Designing a nanobody against a Pseudarthrobacter antitoxin

The most distinctive residue of this site was a phenylalanine on a strand near the target's N-terminus, whose ring was contacted by all three CDRs of the starting nanobody. The target was a prevent-host-death family antitoxin from a type II toxin-antitoxin system of an unclassified Pseudarthrobacter, possibly just one domain of it. Nothing was measured experimentally: all structures and binding effects here are computed predictions.

Target sequence: MAAFELIMTITAENKAAMDHQIAEAERIAIARAVVDGTKGIMVTRHKPNLCTVVLSDEVPYGLTRERLLM

Starting nanobody (VHH): QVQLVESGGGLVQAGGSLRLSCAASRRTSRFYVMAWFRQAPGKEREFVAKIITIVNLTTYGDSVKGRFTISRDNAEYLVYLQMDSLKPEDTAVYYCAATDRIEYGDDPDDYDYWGQGTQVTVSS

Structure prediction before any mutation:
């Protein structure tokens, strides 16, 4: 019973590529979140070229939250 | 139940180096953050270093930045703290800590799992 599930780690060379890959990762995450039924989605931007998309029970089911970390 | 076990502490002269290890008791445990804290006599636990496991990103406390390096092996079961250019003020009990919560910080209260600690003593 994991408190979080990693959906995708994204490394991208520019903003357009990053945004495109985040949108794809969110689509995958939504499908997985519906099956799980207990977790929301957290999009974390760790660096300009590095992002992760995870499911977490710290985010309410049905919601997507974004955060920036340095 | 998951338990963390530190090893590698000891006595070292100032300017020397020491490598601490932290192992989780179960291989299937997945932590979001693993960290090192330290506590000198009469002081509060102080954040030393952390690593976000899924991206291997590291953060250091100001007093150790440039001298200490946190790392993880590829199997995700071990975390290390390489301590170089050691000073007497680095003398403390060093604790391994971990959490599977994605909301985390540099406060000991943000961590759910703790080791028993290993003593590091740096002599002049």
């Amino acid at each position: 019973m994991a408190a979080f599930e990693l959906i995708m780690t994204i490394t991208a060379e520019n903003k357009a590529a990053m945004d495109h890959q985040i949108a794809e990762a969110e689509r995958i995450a939504i499908a997985r979140a519906v099956v799980d039924g207990t977790k929301g989605i957290m999009v974390t931007r760790h660096k300009p070229n590095l992002c992760t998309v995870v499911l977490s029970d710290e985010v309410p089911y049905g919601l997507t939250r974004e955060r920036l970390l340095m | 139940q998951v338990q963390l076990v530190e090893s590698g502490g000891g006595l070292v002269q100032a300017g020397g180096s020491l490598r601490l290890s932290c192992a989780a008791s179960r291989r299937t445990s997945r932590f979001y953050v693993m960290a090192w804290f330290r506590q000198a006599p009469g002081k509060e636990r102080e954040f030393v270093a952390k690593i976000i496991t899924i991206v291997n990103l590291t953060t250091y406390g100001d007093s150790v930045k440039g001298r200490f390096t946190i790392s993880r092996d590829n199997a995700e079961y071990l975390v290390y703290l390489q301590m170089d250019s050691l000073k007497p003020e680095d003398t403390a009990v060093y604790y391994c800590a971990a959490t599977d919560r994605i909301e985390y910080g540099d406060d000991p209260d943000d961590y759910d799992y703790w080791g028993q600690g290993t003593q590091v003593t740096v002599s002049s």

Numbering runs sequentially along each chain, with no antibody scheme. That phenylalanine is target F4. At the start, the binder's CDR1 met target F4 and R67, CDR2 covered F4, L6, H46, L50 and T52, and CDR3 reached F4, M42, V54, S56, E58, R67 and L69. All substitutions were in the binder.

L57I, in CDR2, gave a better predicted binder. The leucine had rested against target H46 and L50, whereas isoleucine kept H46 and exchanged L50 for K47. Binder Y104 also lost touch with target L69. Branching closer to the backbone may have suited the surface formed by the histidine ring and the lysine's hydrocarbon stem. This became the best design so far.

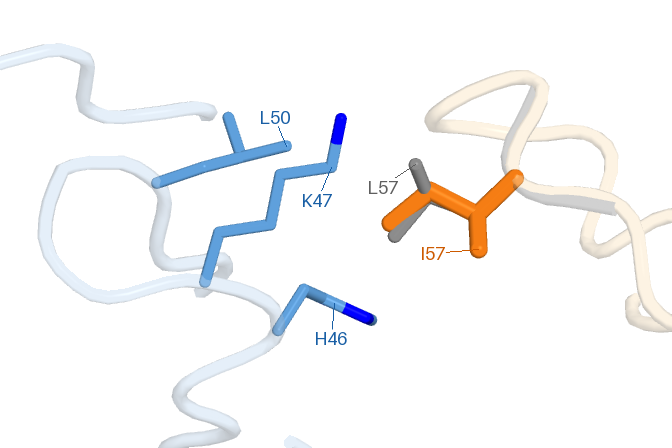
L57I beside target H46, K47 and L50, with the old side chain in gray, the new one in orange and target residues in blue. The close-ups each come from a single predicted structure, whose polar contacts are dashed; a bond that most other predictions lack is treated as absent in the text.

With F31Y, in CDR1, predicted binding was greatly reduced. F31 had only grazed target F4, and the tyrosine candidate could not be placed reliably on the target. So marginal a contact does not explain why one added hydroxyl cost so much.

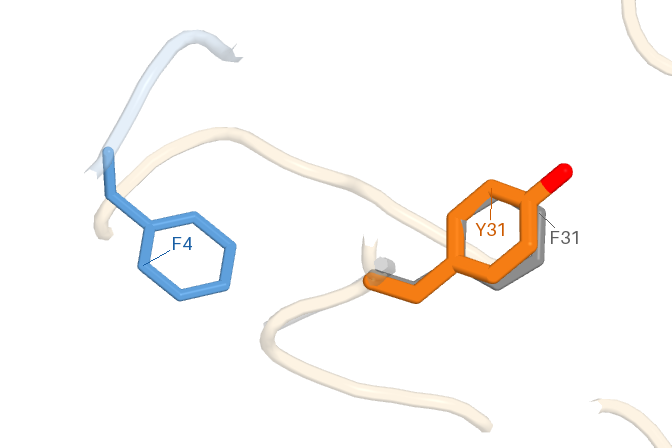
F31Y overlaid on the earlier design's pose, near target F4.

Y32I, also in CDR1, scored far below the best design so far. The tyrosine had lain against target F4 and hydrogen-bonded to R67, and with isoleucine no dependable binding arrangement emerged. Isoleucine is hydrophobic but has neither a ring nor a hydroxyl, so it probably could not do both jobs.

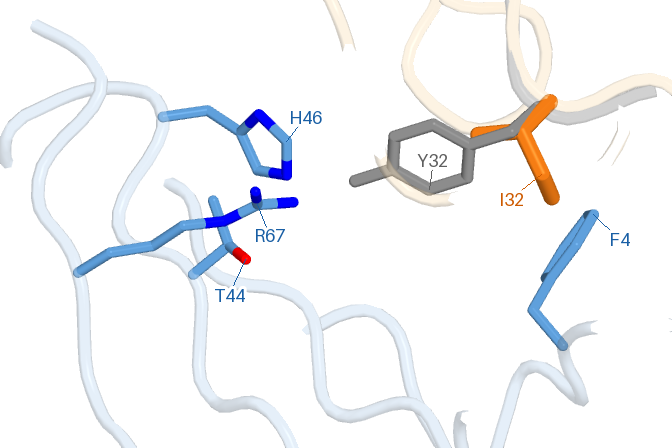
Y32I superimposed on the earlier pose, with target F4, T44, H46 and R67.

I102T, in CDR3, made the modelled interaction much weaker. I102 had nestled among target F4, M42, V54, S56 and E58, with backbone hydrogen bonds to E58 and R67. Threonine gained a hydrogen bond to S56 but lost M42, V54 and E58. Elsewhere, binder E103 lost its salt bridge to target R67, while Y104 regained L69. The new polar bond apparently did not repay the lost packing.

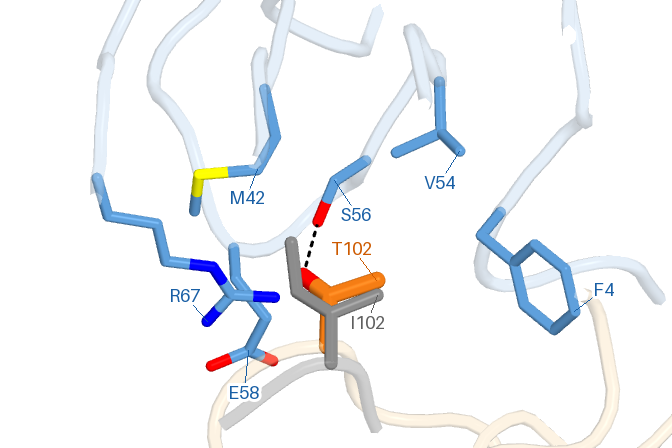
I102T among target F4, M42, V54, S56, E58 and R67.

Y32R produced a far poorer predicted binder. The tyrosine's contacts with target F4 and R67 gave way to an uncertain placement. Arginine can hydrogen-bond, but it would bring a positive charge close to R67 and likely fit poorly against F4.

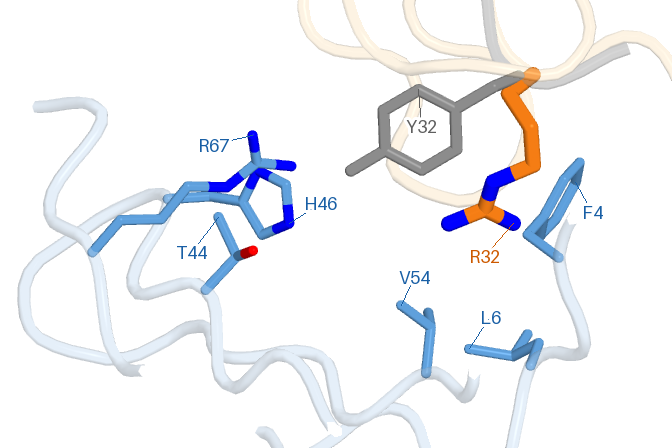
Y32R laid onto the earlier pose, with target F4, L6, T44, H46, V54 and R67.

Predicted binding fell sharply with V55L, in CDR2. Valine had sat against target H46 and L50, while the leucine candidate had no trustworthy docked position. Both residues are hydrophobic, which suggests that the extra bulk was the problem.

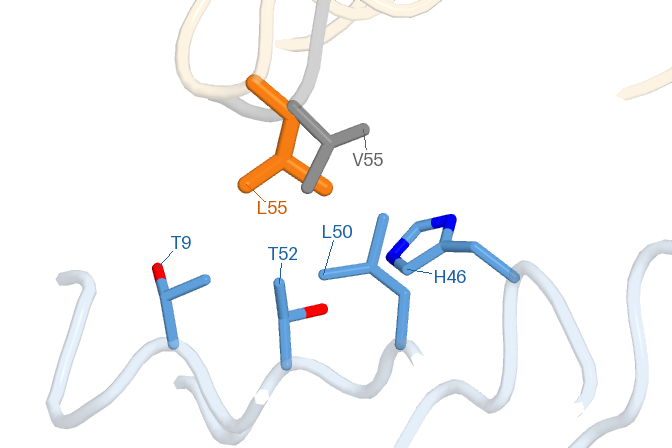
V55L near target T9, H46, L50 and T52.

For Y32W, the modelled interaction got much weaker. Tryptophan kept aromatic character at the position facing target F4 and R67, yet the complex could not be modelled with confidence. Taken with isoleucine and arginine, this suggested a need for tyrosine's particular ring size and hydroxyl placement.

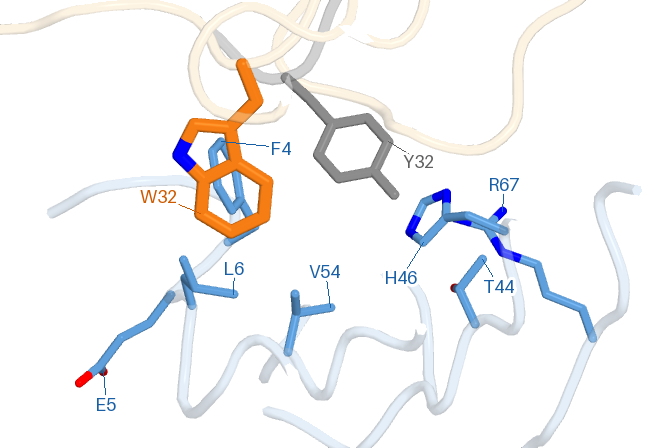
Y32W overlaid on the earlier pose, with target F4, E5, L6, T44, H46, V54 and R67.

D100A, in CDR3, improved predicted binding. The aspartate had only brushed target A3 and F4, but alanine settled against F4. Binder R101 picked up target A2 and binder Y113 picked up M1, although the salt bridge from E103 to target R67 disappeared. Removing a charge beside a nonpolar stretch plausibly let the loop approach the target's N-terminus. D100A was carried forward with L57I.

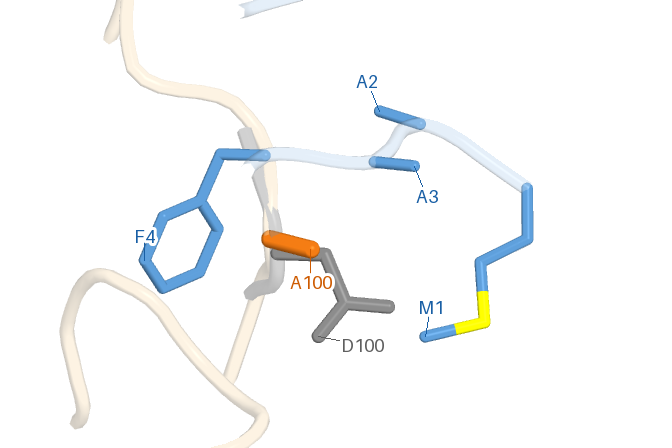
D100A next to target M1, A2, A3 and F4.

On this new background, I102T was again a far poorer predicted binder. Here isoleucine had leaned on target M42, S56 and E58. Threonine touched F4 instead, hydrogen-bonded to S56 and E58, and preserved the backbone bonds to E58 and R67, while binder A100 lost F4. As before, the M42 contact was gone, pointing to a need for hydrophobic bulk.

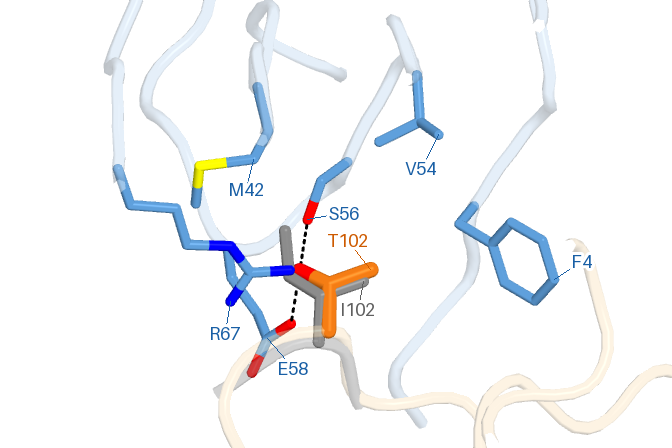
I102T with target F4, M42, V54, S56, E58 and R67.

I54K, in CDR2, greatly reduced predicted binding. I54 had fitted against target F4, L6 and T52, and the lysine candidate found no convincing position. Burying a charge on this largely nonpolar patch would probably be costly.

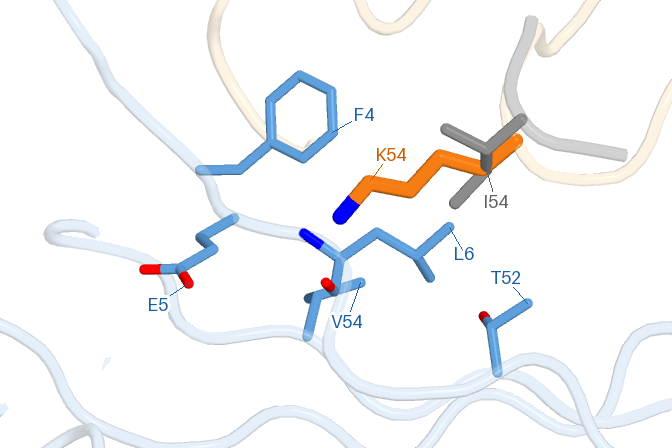
I54K superimposed on the earlier pose, with target F4, E5, L6, T52 and V54.

The I57P candidate scored far below the best design so far in the predictions. Isoleucine had contacted target H46 and K47, but with proline the placement became unreliable. Proline reaches less far and constrains the backbone, and either could have disturbed CDR2.

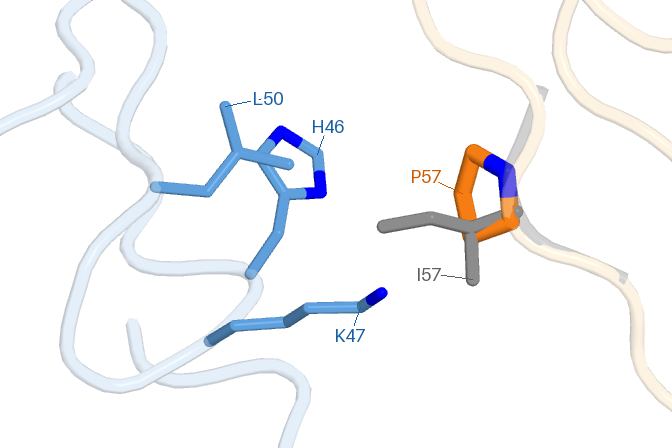
I57P laid onto the earlier pose, beside target H46, K47 and L50.

V33A + E103Y made the modelled interaction stronger. Position 33, in CDR1, had no consistent target contact as either residue. In CDR3, tyrosine retained the glutamate's packing and backbone hydrogen bond with target E58 and added M42, while binder D112 gained target M1. Replacing an acid beside E58 with a ring that reaches a methionine makes chemical sense, but neither substitution was tested alone, so the gain belongs to the pair. Both joined the best design so far.

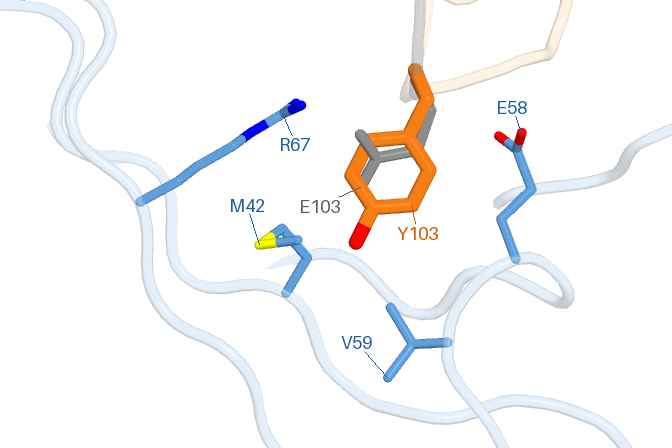
E103Y with target M42, E58, V59 and R67.

I57S + A100W gave a much poorer predicted binder. I57 had met target H46 and K47, and A100 had met F4, but the double substitution left no reliable model of the complex. Serine may have offered too little nonpolar surface, or tryptophan may have crowded F4; their effects could not be separated.

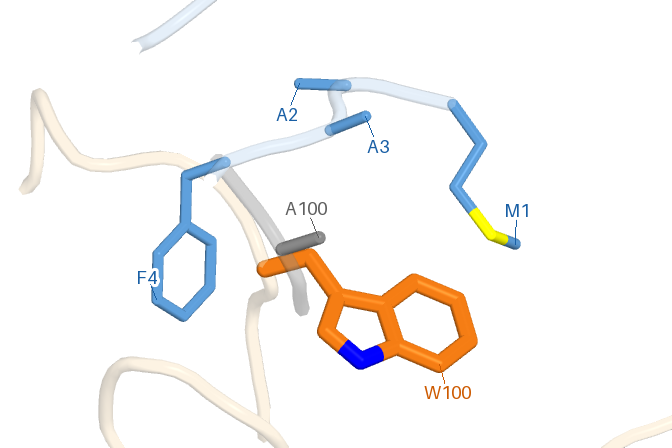
A100W near target M1, A2, A3 and F4.

I102T, now alongside Y103, once more left predicted binding greatly reduced. Threonine hydrogen-bonded to target S56 and E58, touched F4 and S56, and kept both backbone bonds, but gave up isoleucine's packing against M42 and E58. The same result on three backgrounds suggested that polar bonds were a poor trade here.

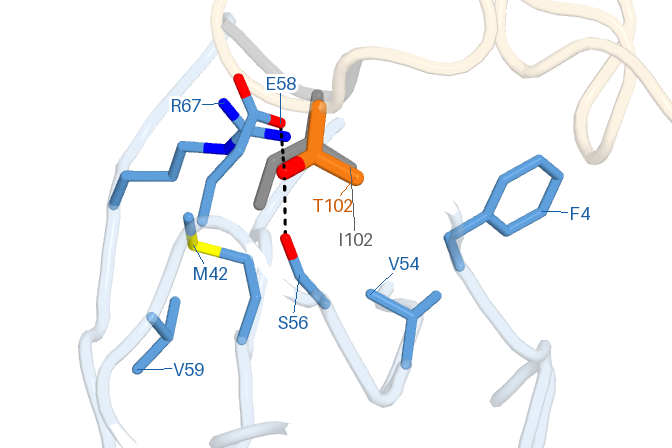
I102T surrounded by target F4, M42, V54, S56, E58, V59 and R67.

With R30K, in CDR1, predicted binding was essentially unchanged. Arginine and lysine each only skimmed target F4, so a swap that conserved the charge had little to alter. It was not kept.

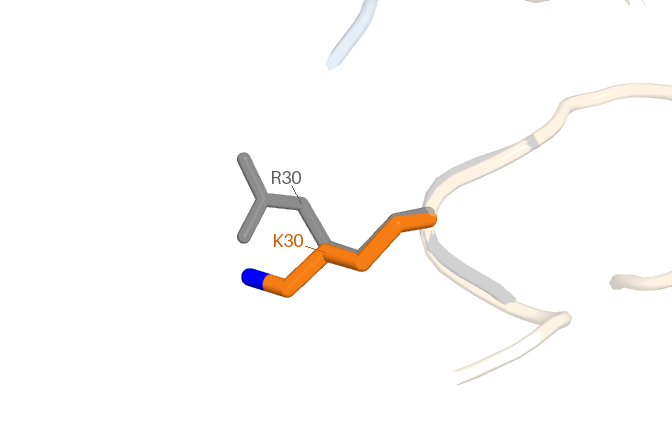
R30K, with no target residue close enough to be drawn.

V55I reduced predicted binding, though less severely than V55L had. Isoleucine preserved valine's contact with target H46 but traded L50 for T52. Keeping the beta branch may have softened the penalty, yet both larger residues fared worse than valine, consistent with limited room.

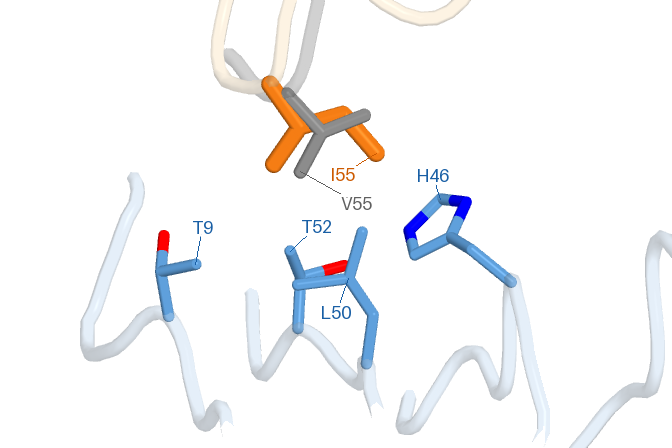
V55I beside target T9, H46, L50 and T52.

The best design overall carried V33A + L57I + D100A + E103Y. It was a far better predicted binder than the starting nanobody, with a confidently modelled interface.

Final sequence: QVQLVESGGGLVQAGGSLRLSCAASRRTSRFYAMAWFRQAPGKEREFVAKIITIVNITTYGDSVKGRFTISRDNAEYLVYLQMDSLKPEDTAVYYCAATARIYYGDDPDDYDYWGQGTQVTVSS

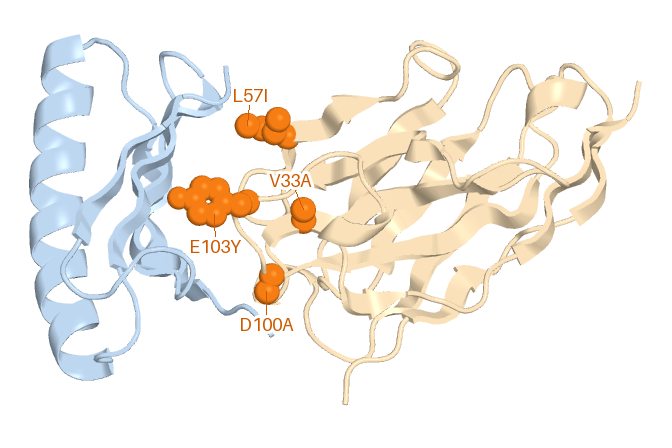
The whole final complex, with the target in pale blue, the binder in pale orange and side chains that differ from the start as orange spheres.

For this target, the predictions favored closely fitted, mostly nonpolar side chains. Around target F4, they favored binder Y32, which also hydrogen-bonded to R67, hydrophobic I54, which also covered L6 and T52, and a small, uncharged A100. Around target H46, they favored compact V55 and isoleucine at 57, next to the untested I52. Near target M42 and E58, they favored hydrophobic I102, with its backbone bonded to E58 and R67, and Y103, supported only in combination with A33.

The predictions argued against replacing Y32 with isoleucine, arginine or tryptophan, adding a hydroxyl to F31, putting lysine at 54, enlarging V55, placing proline at 57 or combining S57 with W100. Most consistently, they disfavored giving up hydrophobic packing at 102 for extra hydrogen bonds.